Nanobody variants against Rpo4

The target is DNA-directed RNA polymerase subunit Rpo4 from Candidatus Pacearchaeota.

Target sequence: MIKSKEPITLAEVRDICKDKEENEKAKQILSYAKQFSKLKTEDALKLKKELQELGIAKLRALHIVKIIDVMPEDADDVRKIFVDDISLNQDEISKILETVKKYNE

Starting nanobody, numbered sequentially rather than by an antibody scheme: QVQLVESGGGLVQAGGSLRLSCAASGSIDSNYIMGWYRQAPGKERELVAAILMDGGDTYYADSVKGRFTISRDNAKNTVYLQMNSLKPEDTAVYYCAALNIPRMMRYWGQGTQVTVSS

Structure prediction before any mutation:
């Protein structure tokens, strides 16, 4: 079964855009990727703290790591992450999504 | 979300040609890179060719330079891979991908098999 989506790395973007440093669109693409990579590191630490501070007892450390790795966009994304693990109610799902949205562009 | 459907794969003799197509449904804007990847049995999926959706700049892996050409038809929201001078080493499942750069997220198609016989 083919995954429908997954993250790209900065290294992949650099490879695609190498030797195109004078192309304005390639520069913009590289700028997006570099900014995302920097913000992802800083934002991951902040997001981890904010998810812990939600006080959802069912949500353990490994679950928080999964949320940060996936960055879910809707309730179905959240349910897929935990389908054979924990069961979250709609209020808990909404809190997680609102928190994640702060760091989603 | 973006959905991608590949077509054009098949069986071809070495030295032959195939043209792969990738039809995208959904919004593809100027901040996307469209690419073709391939995965041979027992190997990791590798990037073969890519095209920047604004400006049309292209990238090719060294193993296919001069033989493969990536192109697009904006009106049809379709990307093509023209594969010439095919070698048995090109045998793989070929996947179309849409790379949303601001989100750093890649969307995959289902794949199409290309088999090059000696």
């Amino acid at each position: 079964m083919i995954k429908s989506k997954e993250p790209i790395t900065l290294a992949e973007v650099r490879d695609i855009c190498k030797d195109k440093e004078e192309n304005e669109k390639a520069k913009q693409i590289l700028s997006y990727a570099k900014q995302f990579s920097k913000l992802k590191t800083e934002d991951a630490l902040k997001l981890k703290k904010e998810l812990q501070e939600l006080g959802i007892a069912k949500l353990r450390a490994l679950h928080i790591v999964k949320i940060i790795d996936v960055m879910p966009e809707d309730a179905d994304d959240v349910r897929k992450i935990f389908v054979d693990d924990i069961s979250l109610n709609q209020d808990e799902i909404s809190k997680i999504l609102e928190t994640v949205k702060k760091y989603n562009e | 979300q973006v959905q991608l459907v590949e077509s054009g794969g098949g069986l071809v003799q070495a030295g032959g040609s195939l043209r792969l197509s990738c039809a995208a449904s959904g919004s593809i804007d100027s901040n996307y890179i469209m690419g073709w990847y391939r995965q041979a049995p027992g190997k990791e999926r590798e990037l073969v060719a890519a095209i920047l959706m604004d400006g049309g700049d292209t990238y090719y892996a060294d193993s296919v330079k001069g033989r493969f050409t990536i192109s697009r038809d904006n009106a049809k929201n379709t990307v093509y891979l023209q594969m010439n001078s095919l070698k048995p080493e090109d045998t793989a499942v070929y996947y179309c991908a849409a790379l949303n750069i601001p989100r750093m997220m890649r969307y995959w198609g289902q794949g199409t098999q290309v088999t090059v016989s000696s």

Every structure and binding effect described here is a computed prediction, and none has been measured.

1. What happens when the starting nanobody, our first template, has tyrosine 59 swapped to glutamine and arginine 106 to phenylalanine? Tyr59 in CDR2 rests on the target's Asp15 and Ile16. Arg106 in CDR3 forms salt bridges with the target's Glu6 and Glu12, hydrogen-bonds to the backbone of Glu6 and Pro7, and touches Ile8. The predicted effect is strongly negative, and no reliable pose emerges. Losing the salt bridges is a plausible cause, though the swaps cannot be separated.

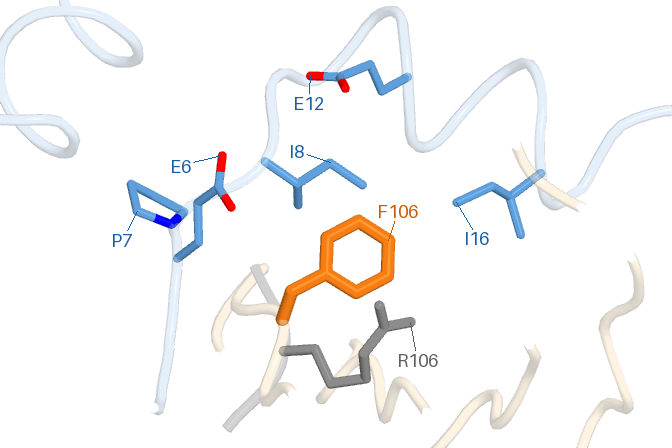
Arginine 106 to phenylalanine near the target's Glu6, Pro7, Ile8 and Glu12, with the old side chain gray, the new one orange and target residues blue. Only one of the repeated predictions is pictured each time, with dashes for its possible hydrogen bonds; the description keeps to bonds found in a majority of the models.

2. How does leucine 52 to glycine fare alongside arginine 106 to histidine? Leu52 in CDR2 lies against Ala26 and Ile29 on a target helix, while Arg106 pairs with the target's glutamates. The variant underperforms badly in silico and cannot be placed with confidence. Glycine removes a hydrophobic contact, and histidine is shorter than arginine and mostly uncharged, so either could be responsible.

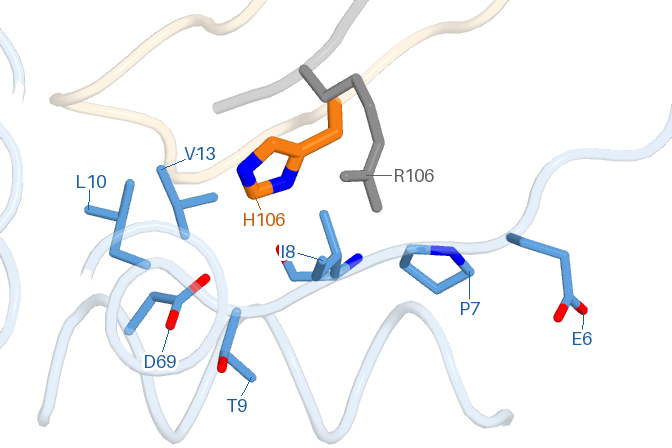
Arginine 106 to histidine, with target residues including Glu6, Pro7 and Ile8.

3. What about aspartate 54 to leucine with threonine 58 to aspartate, both in CDR2? Asp54 touches the target's Lys25, and Thr58 has a backbone hydrogen bond with the target's Lys20. The pair is predicted to diminish binding sharply. With no trustworthy pose, the cause is unclear, though a new charge at 58 might disturb the local backbone.

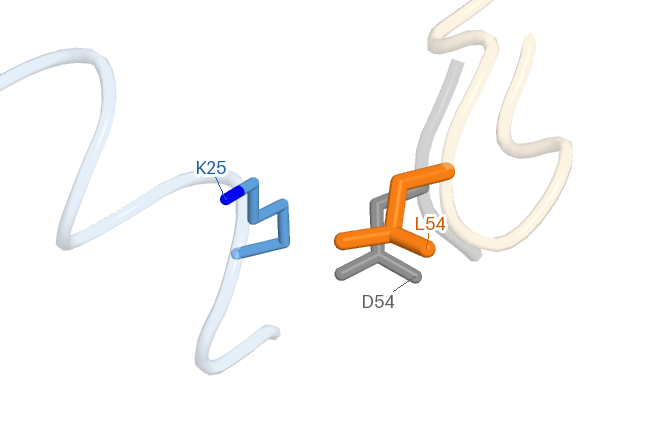
Aspartate 54 to leucine beside the target's Lys25, with the variant overlaid on the template's pose.

4. What follows from tyrosine 59 to phenylalanine and methionine 105 to serine? Tyr59 touches the target's Asp15 and Ile16, and Met105 in CDR3 lies along the target's strand of Lys5, Glu6 and Pro7. The predicted effect is about neutral. Phe59 meets the target's Ile16, Cys17, Lys20 and Ala26, while Ser105 keeps only Lys5. Gains and losses may cancel, or neither change may matter much.

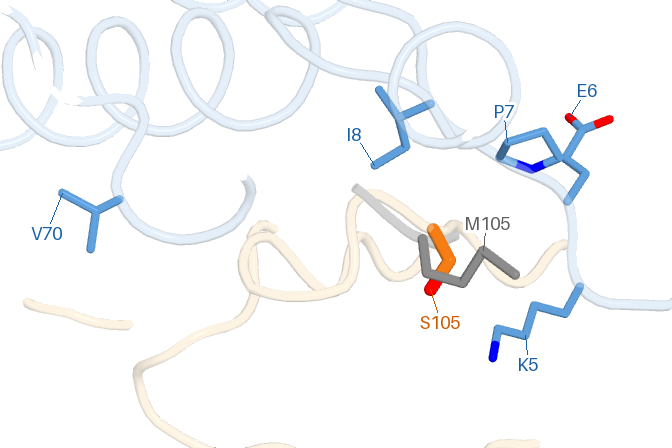
Methionine 105 to serine beside the target's Lys5, Glu6 and Pro7.

5. And if methionine 105 to histidine is the only swap, at that same contact with the target's strand? The variant performs much like the template in silico. His105 touches only the target's Lys5, which suggests that methionine's packing against Glu6 and Pro7 contributes little.

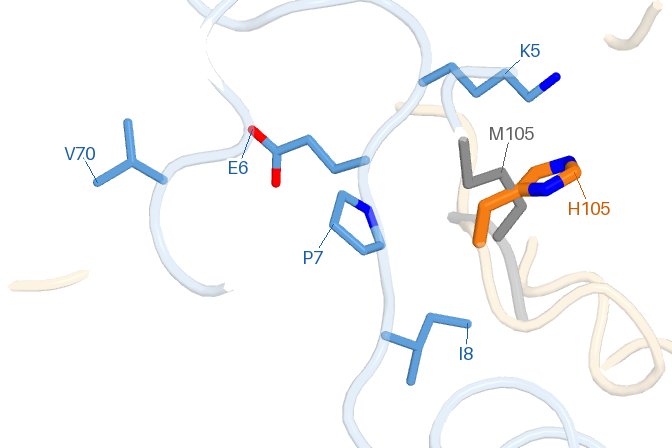
Methionine 105 to histidine beside the target's Lys5, Glu6 and Pro7.

6. What does isoleucine 33 to leucine do? This CDR1 residue touches Ile16 and Ile29, hydrophobic side chains on the target's helices. The swap is predicted to diminish binding greatly, leaving no dependable pose. The two isomers differ only in where they branch, so shape probably matters here, either against the target or in supporting the nanobody's own loops.

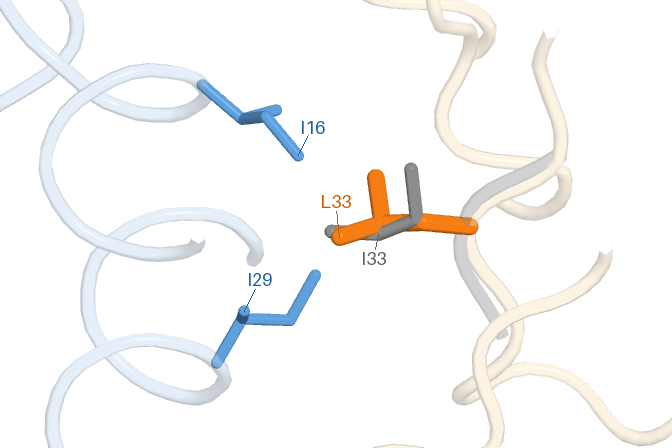
Isoleucine 33 to leucine near the target's Ile16 and Ile29, overlaid on the template's pose.

7. Where do serine 30 to glutamate and arginine 106 to histidine lead? Ser30 in CDR1 hydrogen-bonds to the target's Lys25, and Arg106 bridges the target's Glu6 and Glu12. The predicted effect is negative, and the pose is uncertain. Glutamate could in principle pair with the lysine, but any such benefit seems not to cover the loss of arginine.

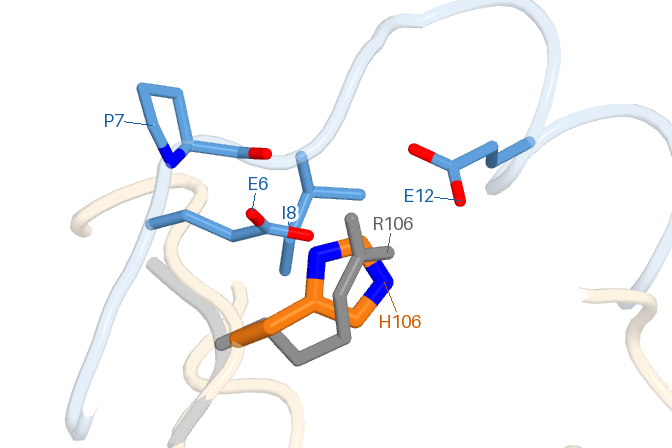
Arginine 106 to histidine near the target's Glu6 and Glu12, overlaid on the template's pose.

8. What does arginine 106 to valine do by itself, at the site of those salt bridges? The variant underperforms in silico, again without a settled pose. This time the loss belongs to position 106 alone. Like phenylalanine and histidine, valine lacks a long, positively charged side chain, which is probably what the target's two glutamates call for.

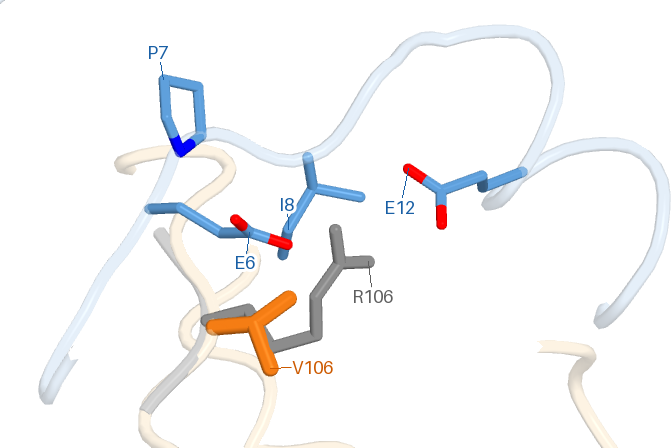
Arginine 106 to valine near the target's Glu6 and Glu12, overlaid on the template's pose.

9. How do leucine 52 to phenylalanine and aspartate 54 to serine compare with the template? Leu52 touches the target's Ala26 and Ile29, and Asp54 its Lys25. Together they are predicted to boost binding greatly, and this variant becomes the template. Phe52 spreads across the target's Ile16, Cys17, Lys20, Asn23 and Ala26, and Ser54 makes a backbone hydrogen bond with Asn23. The nanobody's framework Glu44 gains a salt bridge to the target's Lys49, while its Ile33 loses the target's Ile29. The ring may fill the space between the helices better, although the swaps share the credit.

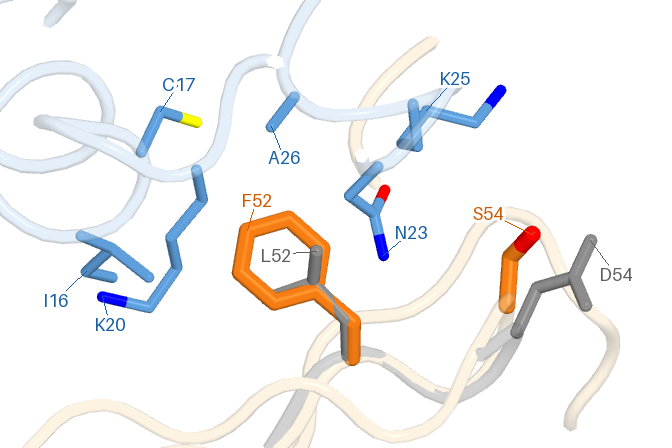
Leucine 52 to phenylalanine and aspartate 54 to serine among the target's Ile16, Cys17, Lys20, Asn23, Lys25 and Ala26, with the old binder overlaid on the new pose.

10. What comes of threonine 58 to isoleucine with leucine 99 to glycine? Thr58 has its backbone bond with the target's Lys20, and Leu99 in CDR3 sits against the target's Ile8. The predicted effect is heavily negative, with no convincing pose. Glycine gives up hydrophobic packing and may loosen CDR3, but isoleucine at 58 could also contribute.

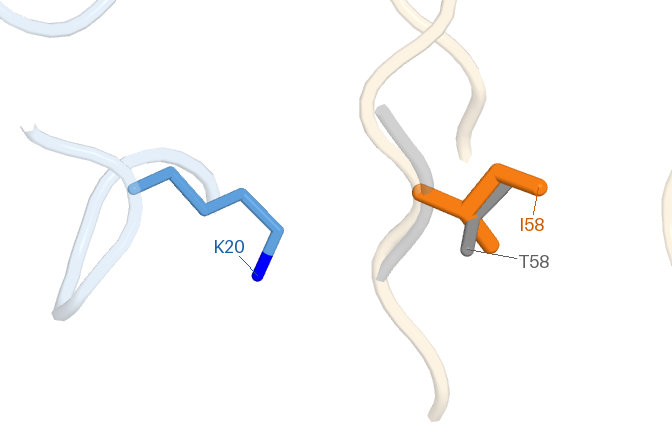
Threonine 58 to isoleucine beside the target's Lys20, overlaid on the template's pose.

11. How does the complex respond to methionine 104 to tyrosine? This CDR3 residue bonds backbone to backbone with the target's Ile8 and nestles against Ile8, Leu10 and Val13. Predicted binding is essentially unchanged, so methionine stays. Tyr104 keeps the backbone bond and the target's Leu10 and Val13, trading packing on Ile8 for Tyr32. The site apparently accepts either large, mostly nonpolar side chain.

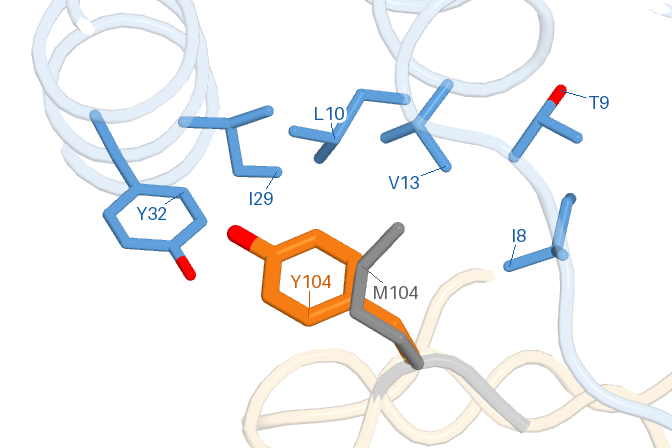
Methionine 104 to tyrosine among the target's Ile8, Leu10, Val13 and Tyr32.

12. What about tyrosine 107 to threonine, where the CDR3 ring leans on the target's Lys5? The variant outperforms the template in silico and replaces it. Thr107 only grazes the target's Ser4 and Lys5, so contacts do not explain the gain. One possibility is that threonine, which favors extended backbones, steadies the neighboring stretch that pairs with the target's strand.

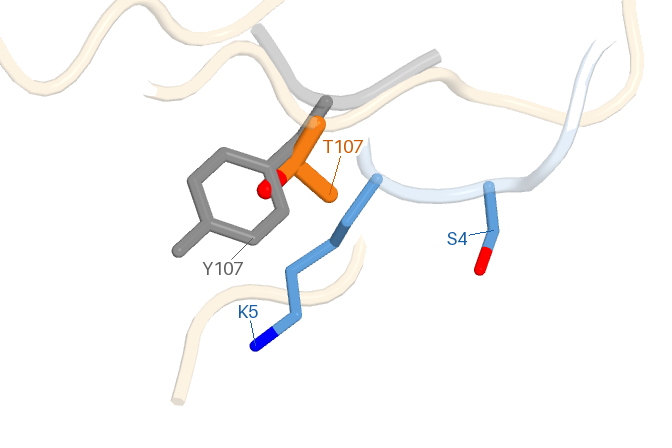
Tyrosine 107 to threonine beside the target's Ser4 and Lys5.

13. What is the effect of glycine 55 to methionine plus methionine 105 to phenylalanine? Gly55 in CDR2 just brushes the target's Asn23, and Met105 follows the target's strand. Predicted binding falls steeply. Met55 reaches the target's Glu22 and Asn23, but the nanobody's Phe52 loses Asn23 and Ser54 loses its backbone bond there, forming a different hydrogen bond instead. Phe105 keeps only the target's Lys5, as serine and histidine did without evident harm, so suspicion falls on replacing the flexible glycine.

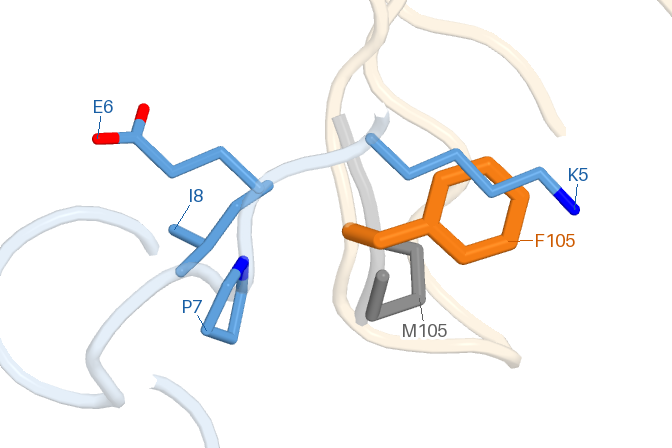
Methionine 105 to phenylalanine beside the target's Lys5, Glu6 and Pro7.

14. How do isoleucine 101 to histidine and threonine 107 to glutamine fare in CDR3? Ile101 contacts the target's Val13 and Ile29, while Thr107 hardly reaches its Ser4 and Lys5. The variant underperforms by a wide margin in silico. His101 touches the target's Lys25 and Ile29 but leaves Val13, and Gln107 remains peripheral. A polar ring may suit this hydrophobic patch poorly, though giving up threonine could also be costly.

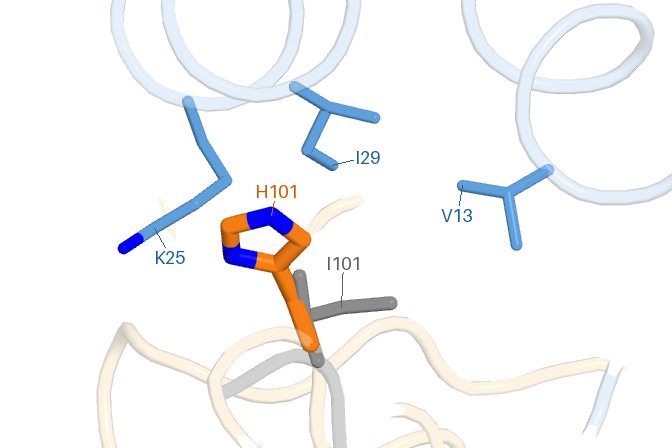
Isoleucine 101 to histidine near the target's Val13, Lys25 and Ile29.

15. Does serine 30 to glycine make a difference, with Ser30 now only skimming the target's Lys25? The predicted effect is negligible, and serine stays. Gly30 is just as marginal a contact, suggesting that the hydroxyl does little in this template.

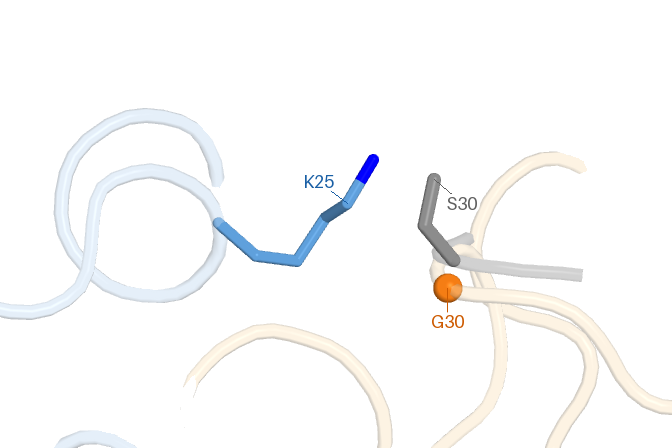
Serine 30 to glycine beside the target's Lys25.

16. What happens with asparagine 31 to serine and serine 54 to proline? Asn31 in CDR1 hydrogen-bonds to the target's Lys25, and Ser54 has its backbone bond with the target's Asn23. The swaps are predicted to diminish binding severely. Ser31 makes no lasting contact. Pro54 keeps the backbone bond and touches the target's Lys25, but the nanobody's Phe52 slips off Asn23. The lost hydrogen bond, proline's rigidity or both may be responsible.

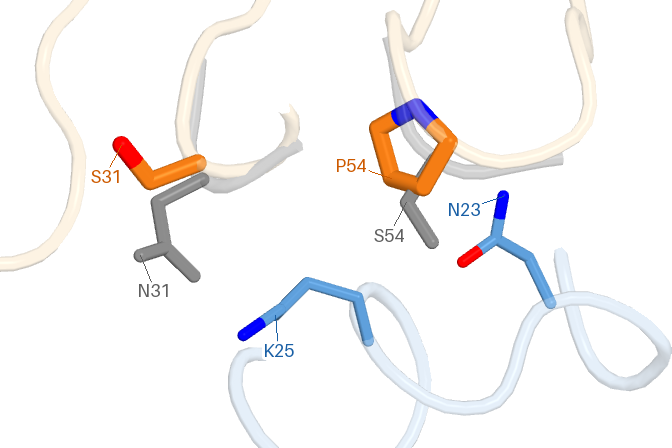
Serine 54 to proline and asparagine 31 to serine near the target's Asn23 and Lys25.

17. What do aspartate 57 to threonine and proline 102 to glutamate bring? Asp57 in CDR2 touches and hydrogen-bonds to the target's Asn23, whereas Pro102 in CDR3 has no stable partner on the target. The predicted effect is positive, and both swaps enter the template. Thr57 keeps the hydrogen bond and adds packing on the target's Lys20, while Glu102 makes no lasting contact. Removing a negative charge near the target's Glu22 may help, but an indirect effect from 102 cannot be excluded.

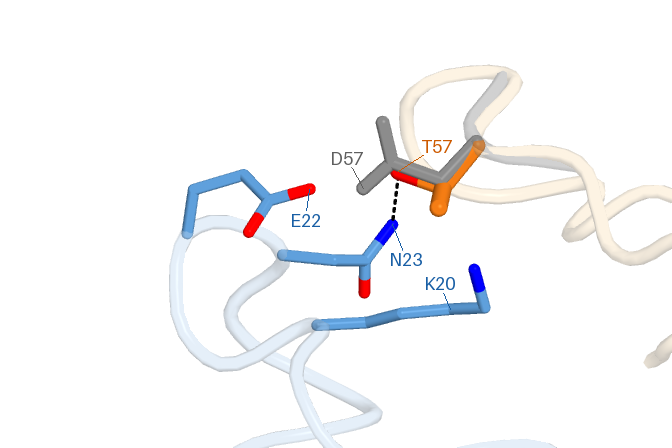
Aspartate 57 to threonine beside the target's Lys20, Glu22 and Asn23.

18. And tyrosine 59 to serine with leucine 99 to valine? Tyr59 now rests on the target's Ile16 and Lys20, and Leu99 on its Ile8. The variant roughly ties with the template in silico and is not kept. Ser59 scarcely reaches those residues, while Val99 still packs against the target's Ile8. The ring at 59 appears dispensable here, and a smaller hydrophobic residue seems sufficient at 99.

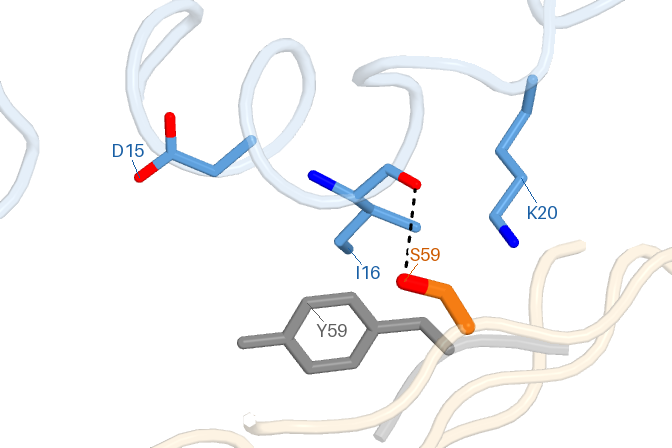
Tyrosine 59 to serine near the target's Asp15, Ile16 and Lys20.

19. What results from phenylalanine 52 to valine and tyrosine 59 to valine? Phe52 covers the target's Ile16, Cys17, Asn23 and Ala26, and Tyr59 its Ile16 and Lys20. The predicted effect is negative. Val59 keeps its partners, but Val52 touches only the target's Lys25, and the nanobody's Thr58 loses its backbone bond with the target's Lys20. Since 59 has tolerated serine, losing the ring at 52 is the likelier cause.

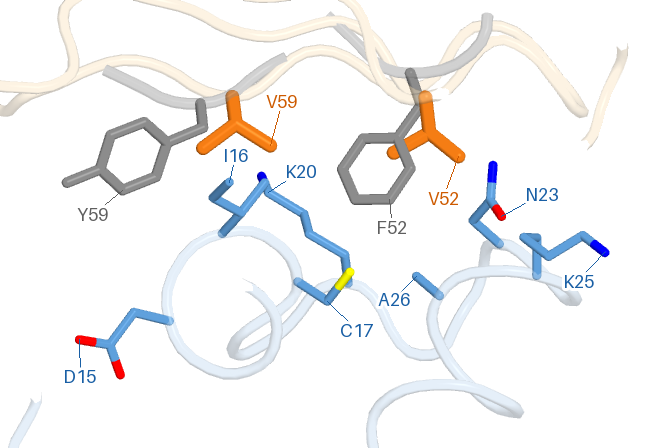
Phenylalanine 52 to valine and tyrosine 59 to valine among the target's Ile16, Cys17, Lys20, Asn23, Lys25 and Ala26.

The best design overall is variant 17, which carries Phe52, Ser54, Thr57, Glu102 and Thr107. It far outperforms the starting nanobody in silico, and its interface is predicted with confidence.

Final sequence: QVQLVESGGGLVQAGGSLRLSCAASGSIDSNYIMGWYRQAPGKERELVAAIFMSGGTTYYADSVKGRFTISRDNAKNTVYLQMNSLKPEDTAVYYCAALNIERMMRTWGQGTQVTVSS

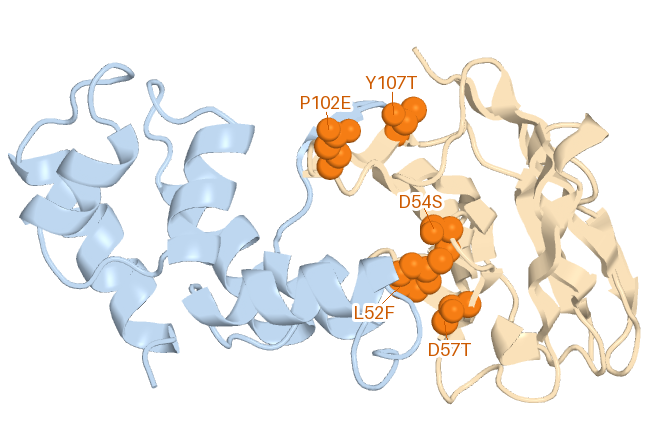
The final complex, with the target pale blue, the binder pale orange and side chains that differ from the start as orange spheres.

What, then, does this target want? Along its N-terminal strand, the predictions favor backbone pairing by the nanobody's residues 104, 106 and 108, with arginine at 106 to meet the target's Glu6 and Glu12. They favor a large, mostly nonpolar residue at 104, hydrophobic side chains at 99 and 101, and threonine over tyrosine at 107.

At the target's helices and the loop between them, the predictions favor phenylalanine at 52 together with serine at 54, threonine at 57 (tested only with Glu102), and Asn31 bonded to the target's Lys25. Positions 30, 59 and 105 appear more forgiving.

The clearest things to avoid are replacing Arg106 and putting leucine at 33, each unfavorable in silico on its own. With less certainty, because the swaps came in pairs, the predictions also disfavor shrinking 52, proline or leucine at 54, replacing Gly55 or Thr58, glycine at 99 and histidine at 101.